# A minibinder against a helical face of putative phosphoserine phosphatase 2

A cysteine sat near one end of the binding site, on a helix that also presented a leucine, an arginine and a glutamate. The target was putative phosphoserine phosphatase 2 from Paracoccaceae, possibly one domain of it, and the binder was a helical miniprotein of 63 residues. Every structure and outcome here was computed, and none was measured at the bench.

Target sequence: MPFQKFYLLRHGQTEWNVARRLQGRLDSELTQIGQAQALRQAEIMCPVLAKNPNLSILSSPQGRALTTAKIATNAQEFKIMTDPRLREISAGSWDGCYLADIEESHASLFNQARNPFELMFLAPDGEGASAVQTRCEDFLNQQSAPAMLVTHGATLCVLRGILRGLSFDDTLDLGHEQGCVYVIENGKETILR

Starting binder: SREIEELVRAAYERGQRAGFTAAQAISIIRRIQRADIPEETRRELIRRIVEALELSIEGRRRQ

Each round mutated the best design so far, the template, and was compared with it.

## The third helix, opposite target Glu43 and Leu39

Round 1 combined R43W and I57L, and according to the prediction this variant bound far worse than the template. Binder Arg43 had made a salt bridge and a hydrogen bond with target Glu43 and rested against Pro47, while binder Ile57 had lain on target Gln32 and Ile33. The variant could not be placed reliably, and the two effects could not be separated.

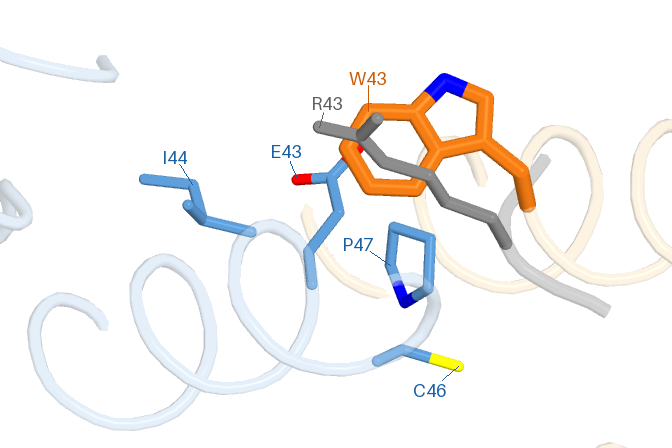
R43W near target Glu43 and Pro47, with the old side chain gray, the new one orange and target residues blue. Here and below, any dashes link polar atoms that lie close in one sampled model; a bond that most other predictions lack is treated as absent in the text.

In round 2, grafting R43Y alone onto the template greatly loosened its predicted grip. Again no dependable binding mode emerged. An aromatic ring cannot replace arginine's charge pairing with target Glu43, and its bulk may also have fitted poorly.

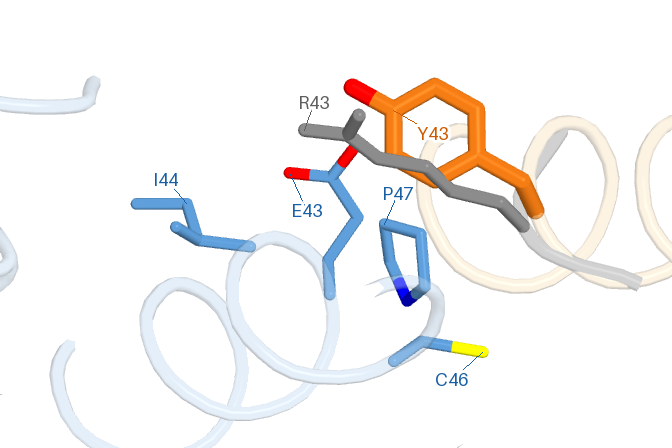
R43Y laid onto the template's pose, beside target Glu43, Cys46 and Pro47.

In round 3, V50W made the binder far inferior in modelled binding. Binder Val50 had nestled against target Leu39 and Arg40, whereas the tryptophan variant found no convincing position. The space between the helices was probably too small for an indole.

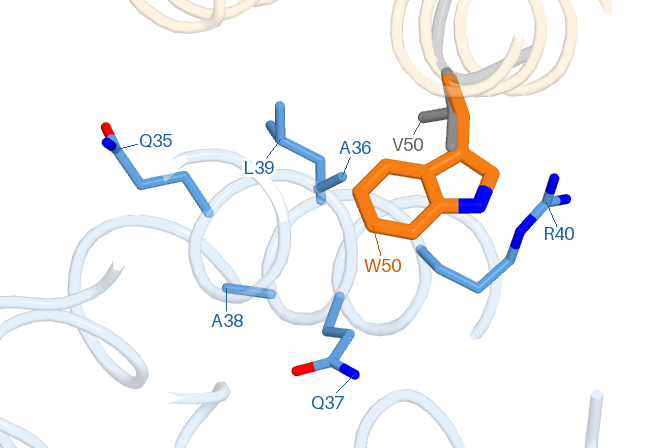
V50W laid onto the template's pose, beside target Ala36, Leu39 and Arg40.

## The middle of the site, from target Leu39 to Cys46

Round 4 paired I29F with R30A, and the variant was predicted to bind better, so it became the template. Binder Ile29 had reached target Leu39; Phe29 extended to Ala42, Glu43 and Asn74 as well. Binder position 30 only grazed the target loop before and after. The ring plausibly filled the surface more completely, although neither mutation was tested alone. Meanwhile binder Glu39 left target Ala50, and binder Arg43 lost its hydrogen bond and packing with target Glu43.

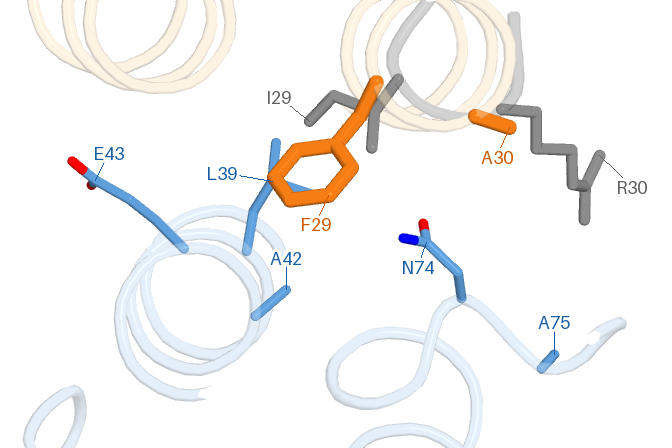
I29F and R30A with target Leu39, Ala42, Glu43 and Asn74.

Adding V50M and S56G in round 5 sharply weakened the computed grip. Binder Met50 still met target Leu39 and Arg40, and binder position 56 had no lasting contact either way, but binder Ile57 came off target Ile33. The longer methionine may have wedged the helices apart, or glycine may have destabilized the binder's helix.

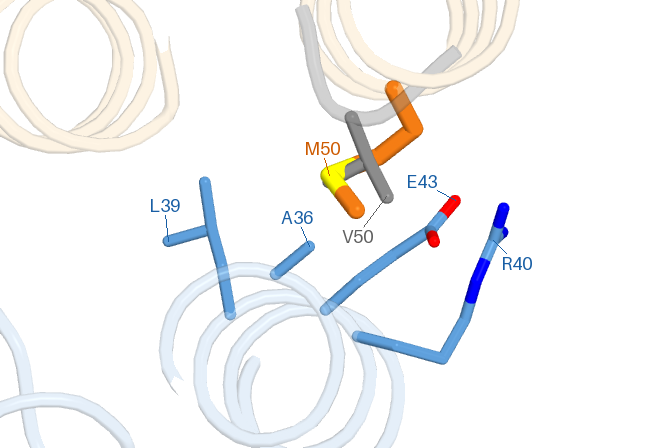
V50M with target Ala36, Leu39, Arg40 and Glu43.

In round 6, E51W left the binder far below the template in expected affinity. Binder Glu51 had merely brushed target Arg40, and tryptophan made no consistent contact. The contacts did not explain so large a loss.

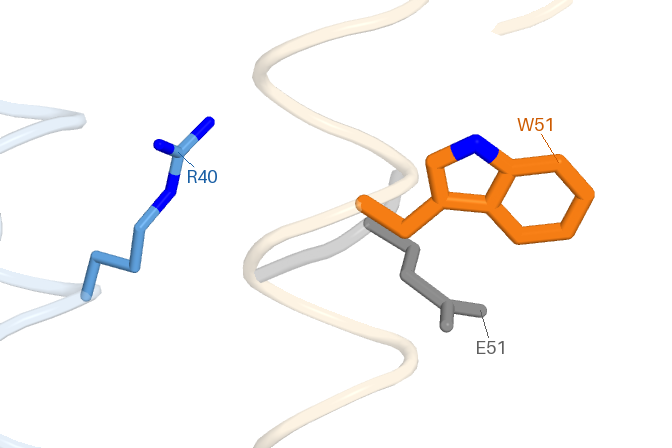
E51W with target Arg40.

Round 7 tried R47H, which was predicted to bind better and was carried forward. In the template, binder Arg47 had simply leaned on target Glu43. Histidine kept that contact and added a hydrogen bond, while binder Phe29 now reached target Cys46. The shorter side chain probably placed a donor at a better distance from the glutamate.

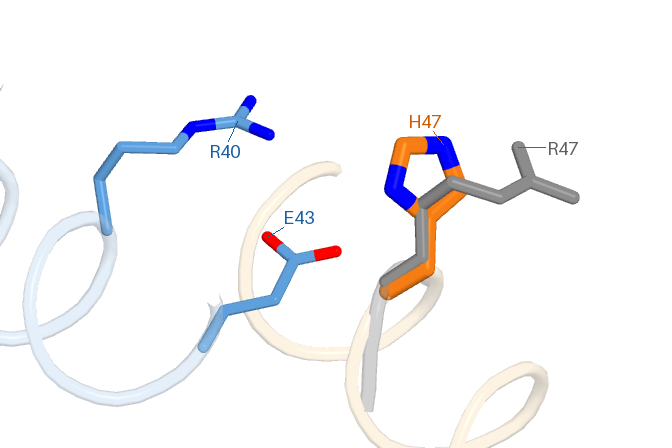
R47H with target Arg40 and Glu43.

## The second helix and its neighbours across the interface

In round 8, putting A22K and R43E on the template greatly loosened its modelled hold, and no trustworthy pose remained. Binder Ala22 had sat against target Gln35, its backbone hydrogen-bonded to target Gln32, and binder Arg43 by now only skimmed target Pro47. Lysine may have crowded that close approach, or the new glutamate may have been repelled by target Glu43.

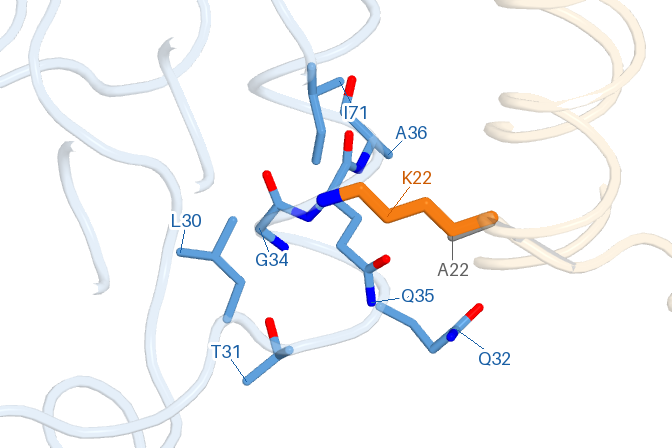
A22K laid onto the template's pose, beside target Gln32, Gln35 and Ile71.

Round 9 brought F29Y and Q33K, which made the binder inferior in predicted binding. Binder Tyr29 kept target Leu39, Ala42 and Asn74 but lost Glu43 and Cys46, and binder Lys33 settled on target Asn74, which glutamine had only grazed. Binder Val50 also lost target Glu43, and new packing by binder Ile26, Arg43 and Ile46 did not compensate. The hydroxyl may have displaced the ring, though the lysine could share the blame.

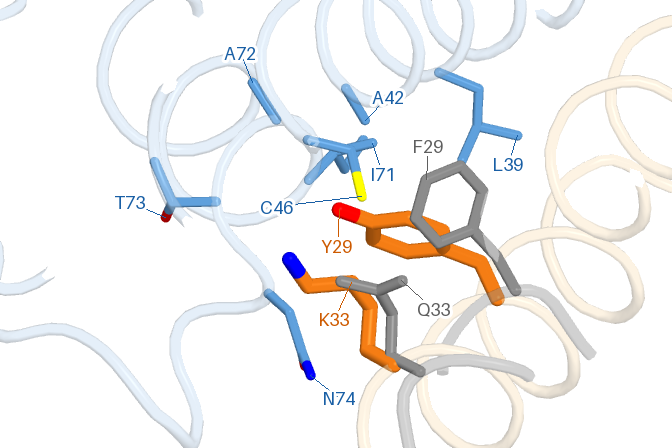
F29Y and Q33K with target Leu39, Ala42, Cys46 and Asn74.

The round 10 variant, A22T with V50W, was computed to bind far worse. Neither binder Ala22's hold on target Gln32 and Gln35 nor binder Val50's packing could be traced, because the complex was no longer well defined. Tryptophan had been damaging alone, so this said little about threonine.

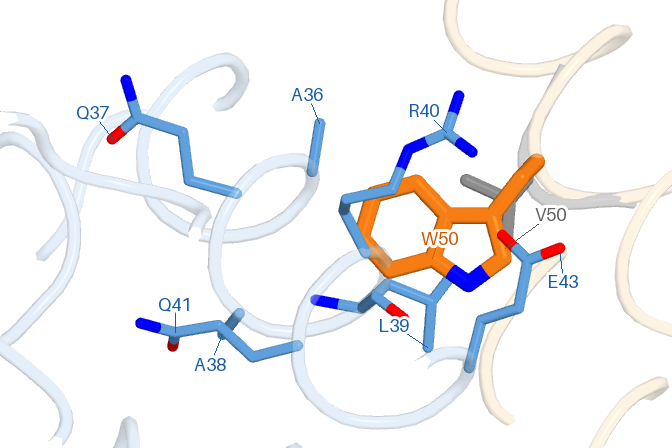
V50W laid onto the template's pose, beside target Leu39, Arg40 and Glu43.

Introducing A25P and R61Y in round 11 severely weakened the predicted grip and left the binder's placement uncertain. Binder Ala25 and Arg61 had been only lightly in touch with target Leu39 and Ile33, respectively. Proline, which interrupts a helix's backbone hydrogen bonds, was the likelier cause, but it was not isolated.

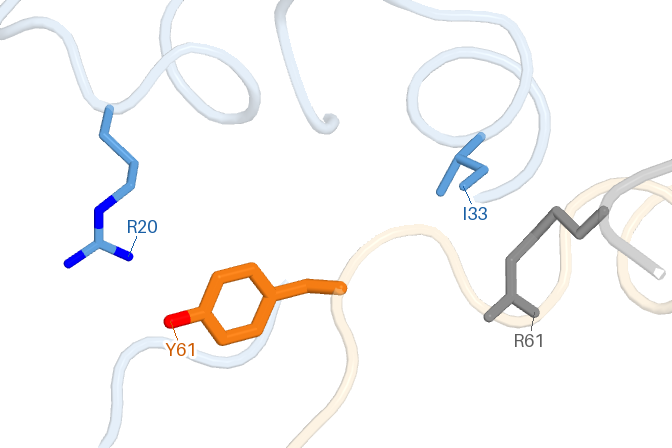
R61Y laid onto the template's pose, beside target Arg20 and Ile33.

## The polar rim

In round 12, T21S and R43K left the binder on par with the template in modelled binding, and were not kept. Binder Ser21 brushed target Gln32 as threonine had, and binder Lys43 gave up a marginal contact with target Pro47. A flexible, positive side chain at binder position 43 seemed acceptable even without a steady partner.

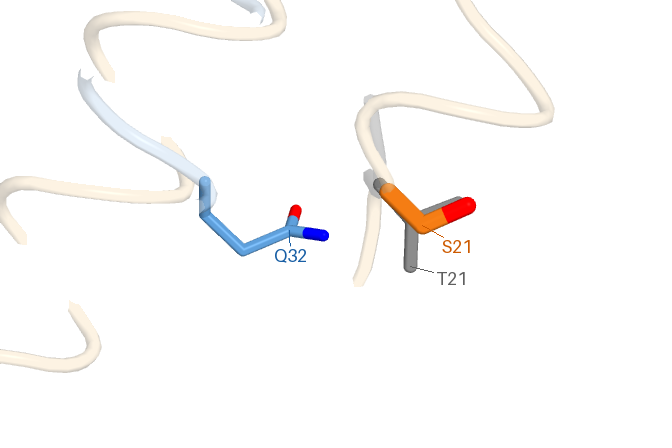
T21S with target Gln32.

According to the prediction for round 13, the R61A variant bound about as well as the template, which stayed in place. A glancing contact with target Ile33 disappeared, while binder Ile26 gained target Leu39 and binder Val50 lost target Glu43. The arginine apparently contributed little.

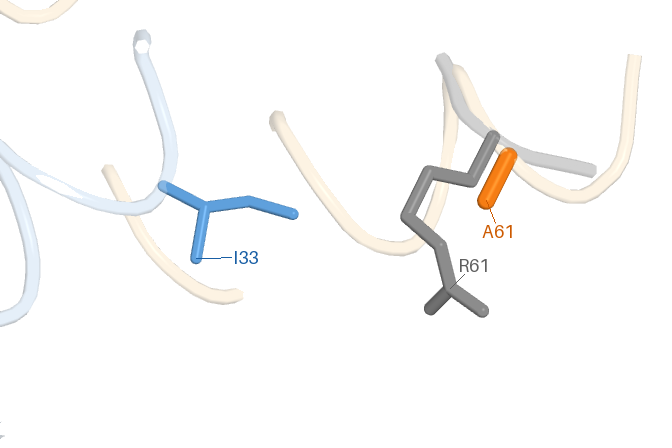
R61A with target Ile33.

Grafting on E54H in round 14 left the computed grip essentially unchanged, and the template stood. Binder Glu54 had formed a salt bridge with target Arg40, whereas histidine found no stable partner. Exposed ion pairs often yield little net energy, since water competes for both charges, and that may have applied here.

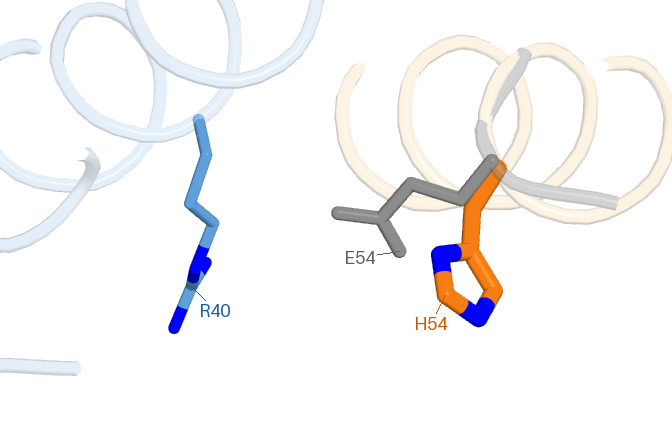
E54H with target Arg40.

In round 15, E54D also put the binder level with the template in expected affinity, and was not retained. The shorter aspartate preserved the salt bridge to target Arg40. Keeping or losing this bridge thus seemed to matter little.

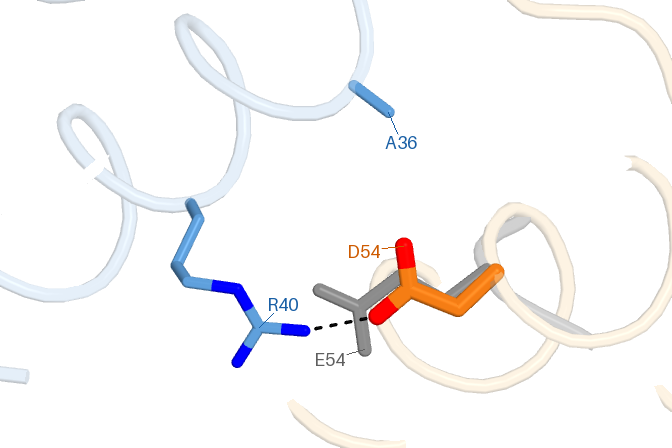
E54D with target Ala36 and Arg40.

## The packed centre and the edge at target Cys46

Round 16 combined T21L and V50I, and the variant was predicted to bind far worse, with no credible docking. Binder Thr21 had been peripheral, near target Gln32, but binder Val50 had fitted among target Leu39, Arg40 and Glu43. Every larger residue tried there accompanied a large loss, suggesting a tight space, although the leucine could have contributed here.

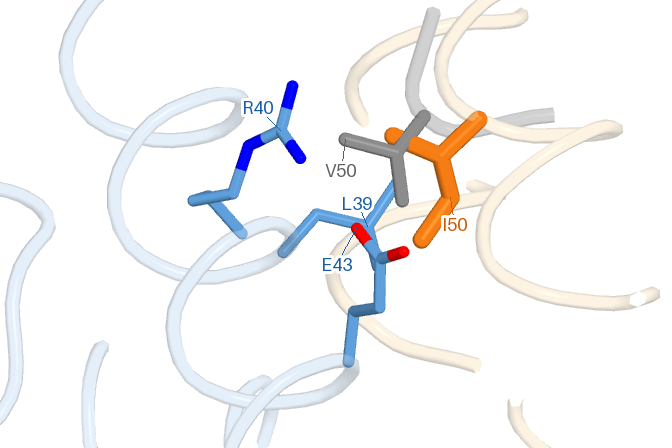
V50I laid onto the template's pose, beside target Leu39, Arg40 and Glu43.

In round 17, adding I46R improved the predicted grip, and this variant became the template. Binder Ile46 had rested on target Glu43, whereas Arg46 lay against target Cys46. Arginine's long aliphatic stem can cover a nonpolar side chain while its tip stays solvated. Positive charge near target Glu43 may also have helped, although no salt bridge was seen.

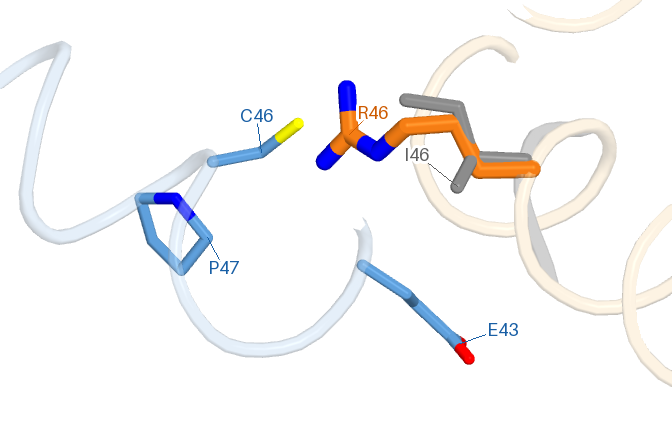
I46R with target Glu43, Cys46 and Pro47.

In round 18, A22T and F29K made the binder far inferior in computed binding, and its position became unreliable. Binder Phe29 had spanned the patch from target Leu39 to Cys46, where lysine would probably be costly to bury. Threonine may also have crowded target Gln32 and Gln35, which binder Ala22 had approached closely.

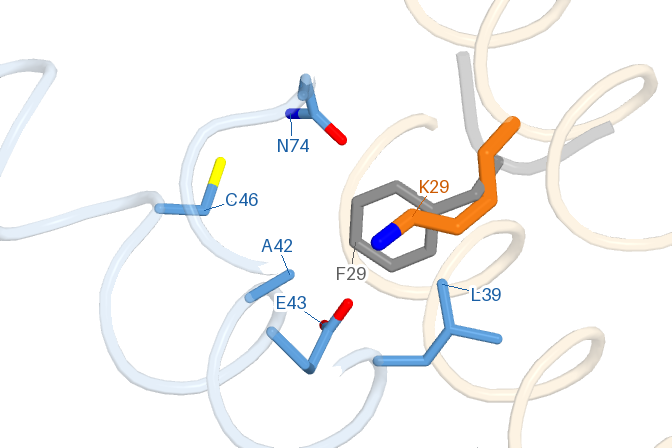
F29K with target Leu39, Ala42, Glu43, Cys46 and Asn74.

## The interface as a whole

The best design came from round 17. It carried I29F, R30A, I46R and R47H, and was predicted to bind far better than the start, with a confidently modelled interface.

Final binder: SREIEELVRAAYERGQRAGFTAAQAISIFARIQRADIPEETRRELRHRIVEALELSIEGRRRQ

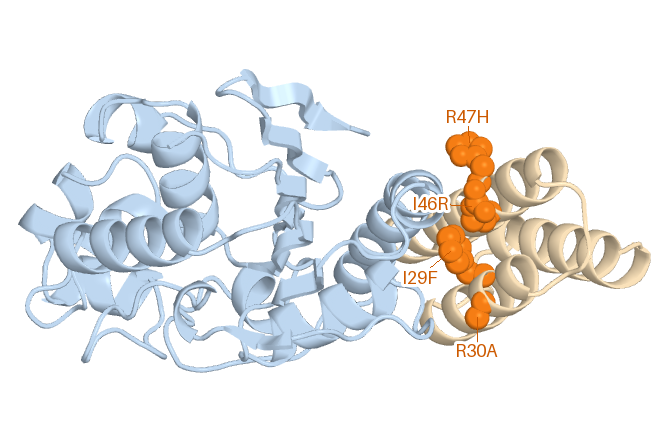
The final complex, with the target pale blue, the binder pale orange and side chains that differ from the start as orange spheres.

The predictions favored a snug nonpolar centre, with binder Phe29 over target Leu39, Ala42 and Cys46, and the small binder Val50 against target Leu39 and Arg40. Beside these they favored a compact hydrogen-bonding residue, binder His47, facing target Glu43, and the long binder Arg46 on target Cys46. Binder Ala22 lay close to target Gln32 and Gln35, while the aliphatic binder residues Ile26, Leu53 and Ile57 covered target Ile71, Ala36 and Ile33, though none of these was probed alone. Binder positions 54 and 61 tolerated the single mutations tried.

On the binder, the predictions disfavored aromatics at position 43 and tryptophan at 50 or 51. Judging from paired mutations only, they also argued against more modest enlargement at 50, larger residues at 22, tyrosine or lysine at 29, negative charge at 43, and proline or glycine within the binding helices.